# Mutating a nanobody against an SMI1/KNR4 family protein

A phenylalanine on a loop is the landmark of this site on the target, an SMI1/KNR4 family protein from Periweissella cryptocerci. The site also includes methionines, leucines and a helix bearing acidic side chains. The binder is a nanobody of 121 residues. All structures and binding outcomes here are computed predictions, not measurements.

Target sequence: MDKYKFLSKYTLSDSKAIPVKNSRKLGEIRVPEYWLAILDEKDIEKKKNIVLNEWKKYVKVELRNTIQYLESFLKNIELFRVEDDVYLLYTIESYQTNKTMYYAGGNPLTIHRDMNDNLKALWGNIPIALRNFYEKLHDGFYYYPSQSMGLDKMLNIESMDDVELPLNIEPKINIQNTYNFLSTGSGSYVTLDITNDENVKTMIWLKDFEPMLDLEFWDAIDEYYYIGFDE

Starting binder: QVQLQESGGGLVQAGGSLRLSCAASGRTHSILSMGWYRQAPGKERELVATIFLNIYILYADSVRGRFTIARDNAKNTVYLQMNSLNPEDTAVYYCNALQLSVPLGRIYEYWGQGTQVTVSS

The two are predicted to dock like this:
Amino acid sequence: MDKYKFLSKYTLSDSKAIPVKNSRKLGEIRVPEYWLAILDEKDIEKKKNIVLNEWKKYVKVELRNTIQYLESFLKNIELFRVEDDVYLLYTIESYQTNKTMYYAGGNPLTIHRDMNDNLKALWGNIPIALRNFYEKLHDGFYYYPSQSMGLDKMLNIESMDDVELPLNIEPKINIQNTYNFLSTGSGSYVTLDITNDENVKTMIWLKDFEPMLDLEFWDAIDEYYYIGFDE
Amino acid sequence: QVQLQESGGGLVQAGGSLRLSCAASGRTHSILSMGWYRQAPGKERELVATIFLNIYILYADSVRGRFTIARDNAKNTVYLQMNSLNPEDTAVYYCNALQLSVPLGRIYEYWGQGTQVTVSS
């Protein structure tokens, strides 16, 4: 199946995923400077260096294993567009299976448009590396066909406020200020309680289990990227 | 699609040690956790120890300090080292694994057949 026909199959609302081959195809849509550099570059290895150097500016330590995987197994990087939204498409070859895995990185210049009002009020409490990721690198970075297995786009980041907690967990977190930054699908999440910027609390949610507490956010995110890439 | 095979159970005197092994086979790539539960006669199955995401370890309070869980990712095998065993540790020990299905986002749970551990006075 043609790459963009495949991506369009998994694009919502019957919209088409269309390659962006030059800056004129962006119209009035603004993208980061490093995206323009990728767009103007023809050498695949140079494109990879541009994007991975940008990752290293913001998440070099936090996503070390993700970056190492991409250094070895990212095969192409290109821009594509769905209506007014522009993405970077990462073509990754799974080390274990040799399958092609399509990840999308969203446009970081649009995150404030999509952020809900309560999250806006708490955004300053987000750890600096995560703020930089969303503001500078990508509006999420996820497996495109399922829109999962990675940091989600801002539009899909919501409070867990509708979830009933076990009594032993309830006093430990503020569920109203607990946001789902990563979904694995069917009721599994990595979340942050961002009530207090000095004590941001990470939780992992698995269906039918109590939420796990006292976890390192970036270790969890880095592991889920590996699982998704190497599927 | 994951098969779990336990080994290492048996009879041991109080104060002794045993090491349980559980090997996973089949499609093992996206296993999120491996661990051990146990069930004594007339009791409900209870968590003993589990490893999530290869970096997070959880122990039941009753075994903390005496039992150690470890995972060998190259062999897709989890081990439970049980030290300072007492008669209350007598149970069938079951290996457990949770696997993430990436296309559907579902969590699948697998169980081994169990291995008997008997601690004599």

Each round mutates the best design so far in its binding loops, CDR1, CDR2 or CDR3, and only improvements are carried forward. Numbering runs sequentially along each chain, not by an antibody scheme.

## Round 1: Leu98 to Phe

Leu98 in CDR3 rests against the target's Phe209. True or false: with Phe here, the binder is predicted to bind less well.

Result: True, predicted binding weakens. Phe98 still meets Phe209. Elsewhere, binder Val102 gains contact with target Tyr143, but binder Leu104 loses its backbone hydrogen bond to target Ser186. The larger ring may displace the loop.

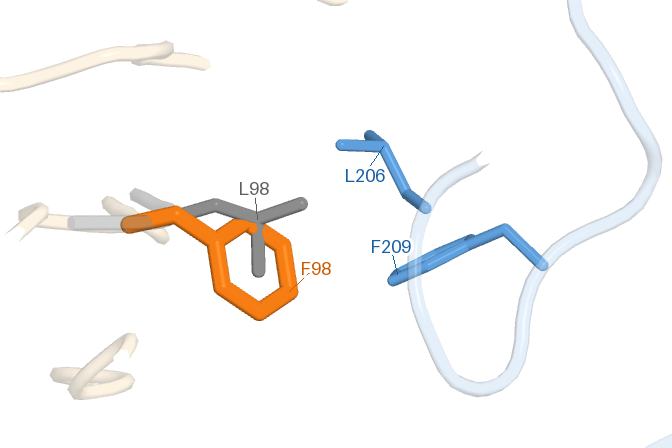
Leu98 to Phe, with the old side chain gray, the new one orange, and target Leu206 and Phe209 blue. The close-ups each come from a single predicted structure, whose polar contacts are dashed; the text counts only contacts that most of the models share.

## Round 2: His29 to Asn and Leu58 to Arg

His29 in CDR1 lies against target Gln96 and Glu231, while Leu58 in CDR2 has no lasting contact. Would Asn29 and Arg58 tighten or loosen the modelled grip?

Result: Tighten it, and both are kept. Asn29 hydrogen-bonds to the backbone of target Asp230, while Arg58 finds no regular partner. The new bond is a plausible cause, though neither mutation is tested alone.

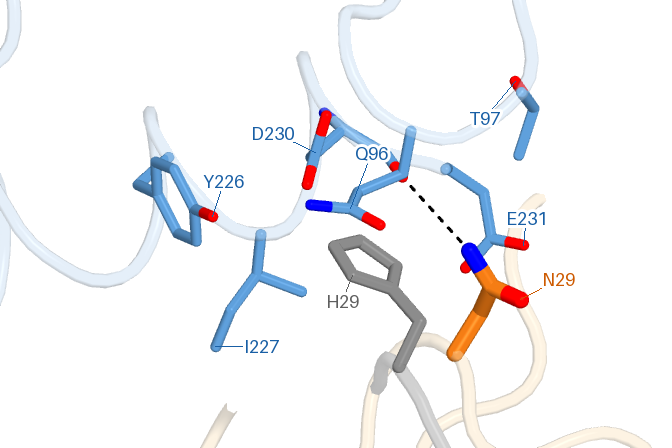
His29 to Asn, with target Gln96, Asp230 and Glu231.

## Round 3: Tyr56 to Asp and Leu98 to Arg

Tyr56 in CDR2 covers target Met212 and Leu215, and binder Leu98 meets target Phe209. Is the variant with Asp56 and Arg98 expected to hold on more tightly?

Result: Seemingly not; its predicted grip loosens. Asp56 retains only Leu215, and Arg98 stays against Phe209. Binder Arg58 gains a hydrogen bond to the target backbone, but Leu104 loses its own. Both new charges probably suit their hydrophobic neighbours poorly.

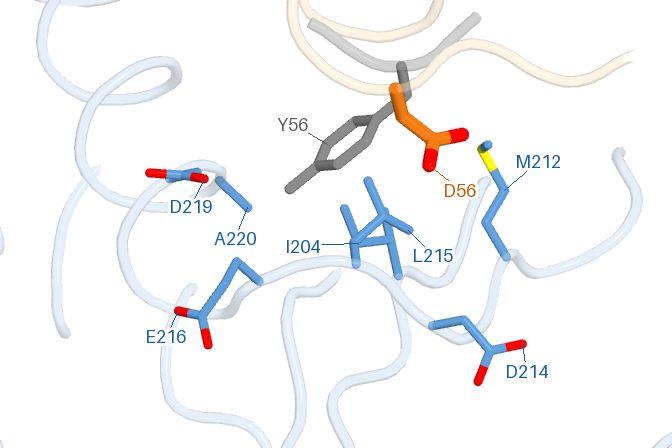
Tyr56 to Asp, with target Met212, Leu215 and Asp219.

## Round 4: Ile55 to Asn and Tyr56 to Leu

In CDR2, Ile55 leans on target Asp219, and Tyr56 on target Met212 and Leu215. Is predicted binding enhanced by Asn55 and Leu56?

Result: No, greatly diminished. The binder cannot be placed reliably, so there are no new contacts to interpret. Removing hydrophobic surface from two adjacent positions may undermine this loop's hold.

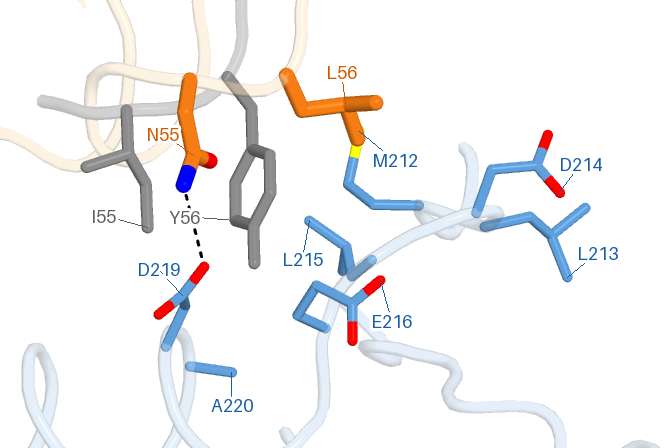
Ile55 to Asn and Tyr56 to Leu, with target Met212, Leu215 and Asp219.

## Round 5: Ser30 to Ile

Ser30 in CDR1 hydrogen-bonds to target Glu231. Does Ile here strengthen computed binding?

Result: No, it gets much weaker. Ile30 presses against target Ile227 and Glu231, but has no hydroxyl to offer the acid. Binder Val102 loses Glu231, and Leu104 loses its backbone bond. A small polar side chain seems to matter more here than added packing.

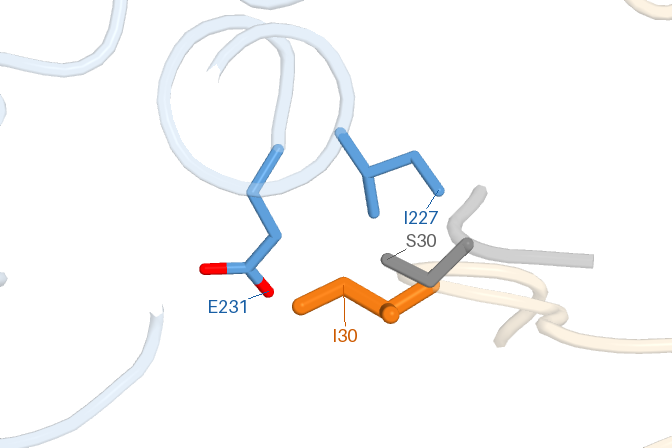
Ser30 to Ile, with target Ile227 and Glu231.

## Round 6: Pro103 to Ser

Pro103 in CDR3 only grazes target Tyr143 and Ser146. True or false: with Ser here, predicted binding falls below that of the best design so far.

Result: True, it is expected to bind less well. Ser103 merely brushes target Glu231, and binder Leu104 loses its bond to target Ser186. Serine may give up proline's rigidity without earning a useful contact in return.

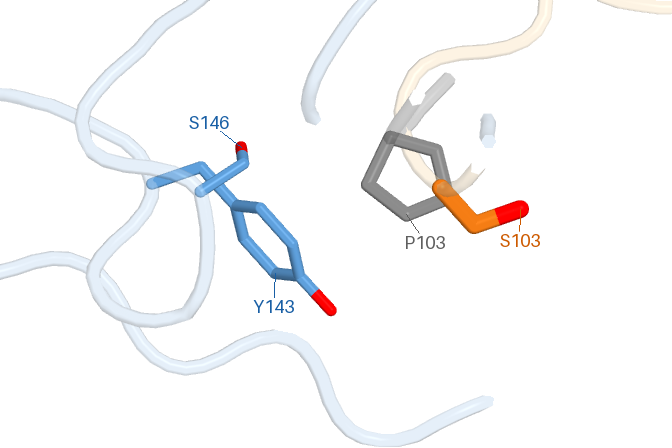
Pro103 to Ser, with target Tyr143 and Ser146.

## Round 7: Ser101 to Asn and Arg106 to Glu

In CDR3, Ser101 has no settled target partner, and Arg106 just reaches target Ser186. Would Asn101 and Glu106 tighten or loosen the predicted grip?

Result: Tighten it, so both are carried forward. Asn101 still lacks a partner, and Glu106 only skims Ser186. The contacts do not explain the gain.

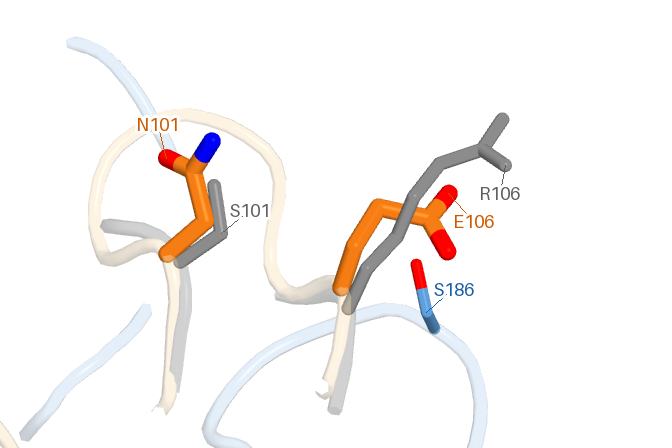
Ser101 to Asn and Arg106 to Glu, with target Ser186.

## Round 8: Gly105 to Ala and Glu106 to Ala

Gly105 in CDR3 lightly touches target Thr184, Gly185 and Ser186, and neighbouring Glu106 skims Ser186. Does the double alanine variant hold on more tightly in the prediction?

Result: Seemingly not; its modelled grip loosens. Ala105 sits against Gly185, while Ala106 remains marginal. Binder Phe52 loses target Leu206, and Leu104 loses its backbone bond. Even a methyl group at 105 may crowd this close approach, though losing Glu106 could also matter.

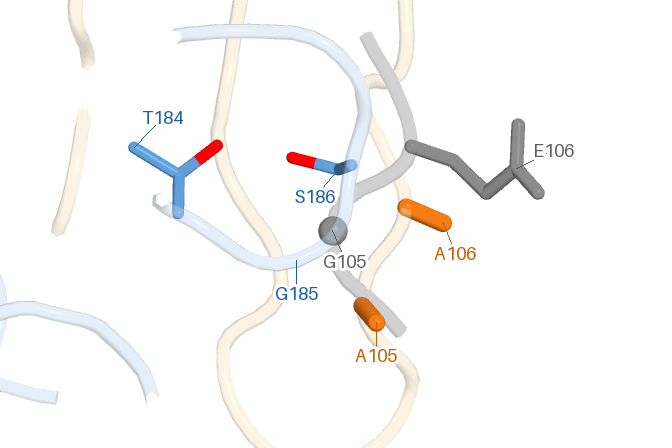
Gly105 to Ala and Glu106 to Ala, with target Thr184, Gly185 and Ser186.

## Round 9: Val102 to Ala

Val102 in CDR3 nestles against target Met149 and Glu231. Is computed binding enhanced by Ala here?

Result: No, diminished. Ala102 keeps Glu231 but no longer reaches Met149. That hydrophobic loss apparently outweighs new contacts from binder Gly105 to target Ser186 and binder Glu109 to target Phe209.

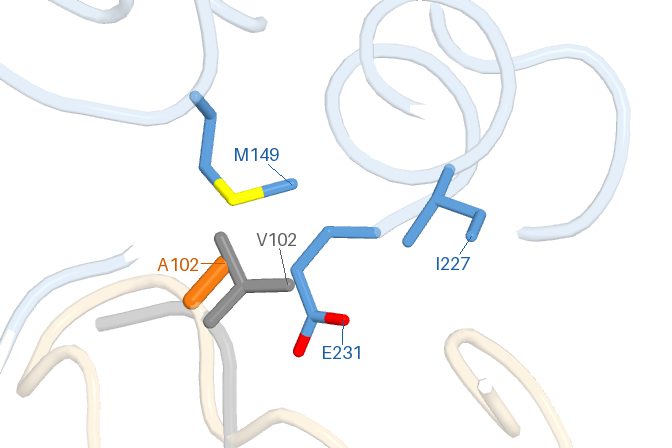
Val102 to Ala, with target Met149, Ile227 and Glu231.

## Round 10: Phe52 to Asn and Tyr56 to Val

In CDR2, Phe52 spans target Ile204, Leu206 and Met212, while Tyr56 covers Met212 and Leu215. Do Asn52 and Val56 strengthen predicted binding?

Result: No, it gets weaker. Asn52 keeps only Met212, and Val56 touches target Asp214 and Leu215. Binder Leu53 shifts its contacts, and Ser30 loses its hydrogen bond. The smaller side chains probably cover this hydrophobic patch less well than two rings.

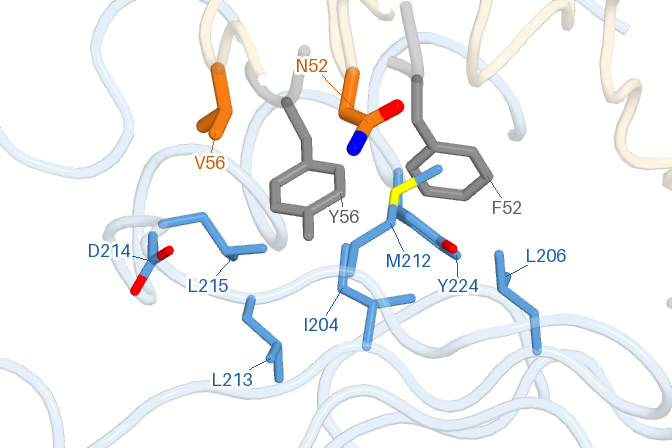
Phe52 to Asn and Tyr56 to Val, with target Ile204, Leu206, Met212 and Leu215.

## Round 11: Pro103 to Asp

Binder Pro103 now makes only glancing contact with target Ser146. True or false: with Asp here, the binder is predicted to bind less well.

Result: False; predicted binding improves, and Asp103 is kept. It forms a salt bridge with target Lys99 and both hydrogen-bonds to and lies against target Tyr143. The backbone bond to target Ser186 passes from binder Leu104 to Gly105. Since serine at 103 fares worse than proline, the gain likely comes from the carboxylate's partners, despite the nearby negative charge of target Glu231.

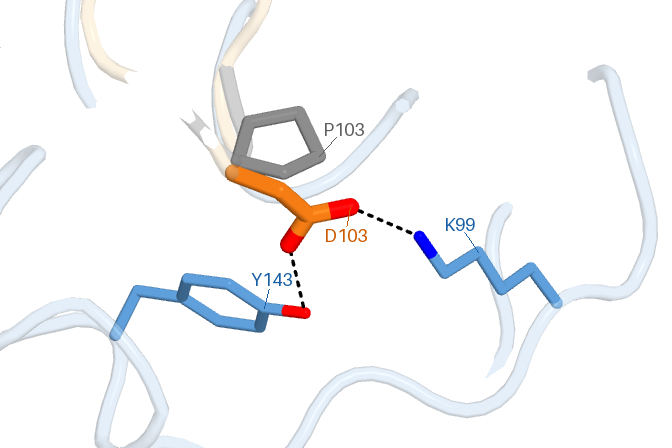
Pro103 to Asp, with target Lys99 and Tyr143.

## Round 12: Phe52 to Leu and Ile55 to Met

Binder Phe52 contacts target Ile204, Leu206 and Met212, and binder Ile55 meets Asp219 and Ala220 on the target helix. Would Leu52 and Met55 tighten or loosen the computed grip?

Result: Loosen it. Leu52 keeps the same partners, while Met55 trades Ala220 for target Glu223. With neighbouring binder residues even gaining contacts, the cause is unclear, but shape may matter as well as hydrophobicity.

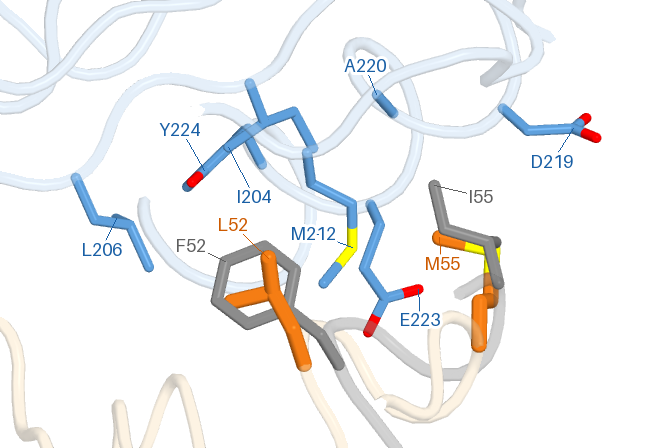
Phe52 to Leu and Ile55 to Met, with target Ile204, Met212, Asp219 and Glu223.

## Round 13: Ser30 to Phe and Leu32 to Trp

In CDR1, Ser30 hydrogen-bonds to target Glu231, and Leu32 rests on target Ile227. Is the variant with Phe30 and Trp32 expected to hold on more tightly?

Result: Seemingly not; its predicted grip loosens sharply. Phe30 reaches target Met149 and Ile227. Trp32 meets target Ile204, Leu206 and Met212 and hydrogen-bonds to Tyr224. However, the serine's bond is gone, binder Val102 loses target Tyr143 and Glu231, and binder Asp103 loses its bond to Tyr143. The bulky rings may push CDR3 out of place.

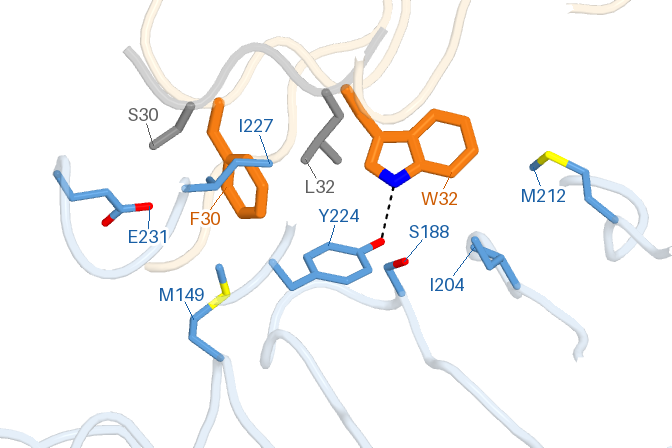
Ser30 to Phe and Leu32 to Trp, with target Met149, Tyr224, Ile227 and Glu231.

## Round 14: Leu53 to Phe and Tyr56 to Phe

In CDR2, Leu53 lies on target Glu223 and Tyr224, and Tyr56 on target Met212 and Leu215. Is modelled binding enhanced by Phe at both positions?

Result: No, greatly diminished. Phe53 adds target Ala220 and Ile227, and Phe56 keeps the tyrosine's partners. Binder Ile55 loses Ala220, and Asp103 loses its hydrogen bond to target Tyr143. Extra bulk against the helix may shift the binder, although the missing hydroxyl at 56 could contribute.

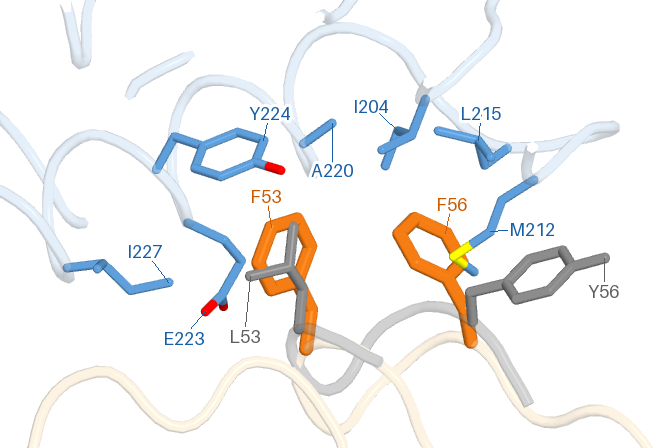
Leu53 to Phe and Tyr56 to Phe, with target Met212, Leu215, Glu223 and Tyr224.

## Round 15: Leu32 to Tyr and Gly105 to Asp

Binder Leu32 touches target Ile227, and the backbone of binder Gly105 hydrogen-bonds to target Ser186. Do Tyr32 and Asp105 strengthen predicted binding?

Result: No, it gets weaker. Tyr32 scarcely reaches Ile227, and Asp105 sits against target Gly185 without the bond to Ser186. Despite some new contacts elsewhere, binder Phe52 loses target Ile204 and binder Leu100 loses target Thr184. Either larger side chain could be disturbing the fit.

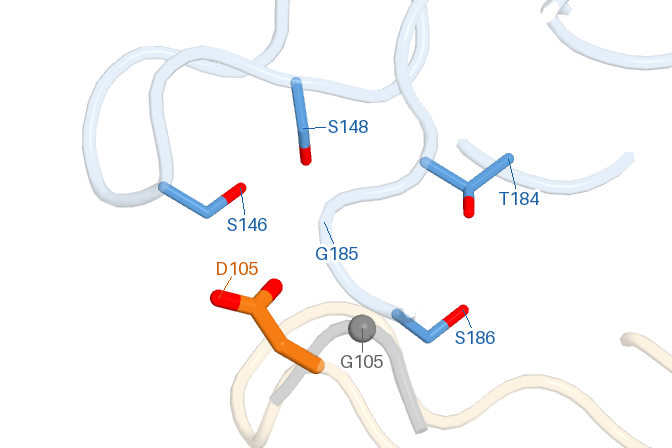
Gly105 to Asp, with target Thr184, Gly185 and Ser186.

## The mutations carried forward

The best design overall comes from round 11 and is predicted to bind far better than the start. It carries His29 to Asn, Leu58 to Arg, Ser101 to Asn, Pro103 to Asp and Arg106 to Glu.

Final binder: QVQLQESGGGLVQAGGSLRLSCAASGRTNSILSMGWYRQAPGKERELVATIFLNIYIRYADSVRGRFTIARDNAKNTVYLQMNSLNPEDTAVYYCNALQLNVDLGEIYEYWGQGTQVTVSS

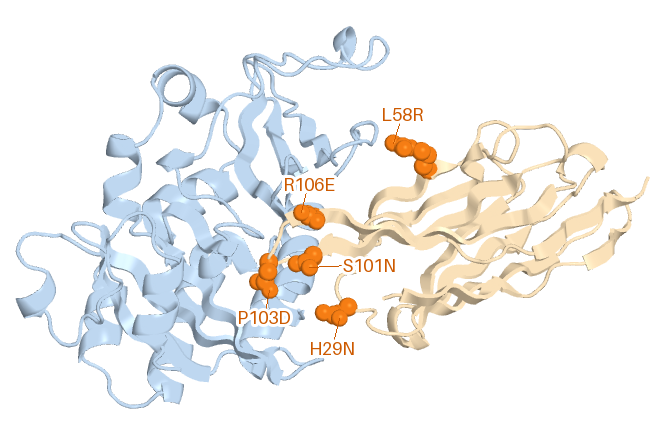
The final complex, with the target pale blue, the binder pale orange and the mutated side chains as orange spheres.

## What does this target want from a binder?

The predictions favor a hydrophobic centre of well-fitted side chains. Binder Phe52 and Tyr56 lay rings over the target's Ile204, Leu206, Met212 and Leu215 patch, while aliphatic Leu32, Leu53 and Ile55 follow the target helix. These preferences come from paired mutations, so individual contributions remain uncertain. Single mutations favor binder Leu98 over Phe against target Phe209, and Val102 over Ala against target Met149, which binder Leu100 also touches.

Around that centre, the predictions favor specific polar partners: an acid at binder position 103 for target Lys99 and Tyr143, a small hydrogen-bond donor at 30 for target Glu231, and probably glycine at 105 to bring the backbone close to target Ser186. In the final model, binder Arg27 also forms a salt bridge with Glu231.

They disfavor charges or smaller side chains on the hydrophobic patch, and extra bulk at binder positions 30, 32, 53 and 105, where new contacts tend to come at the expense of existing ones.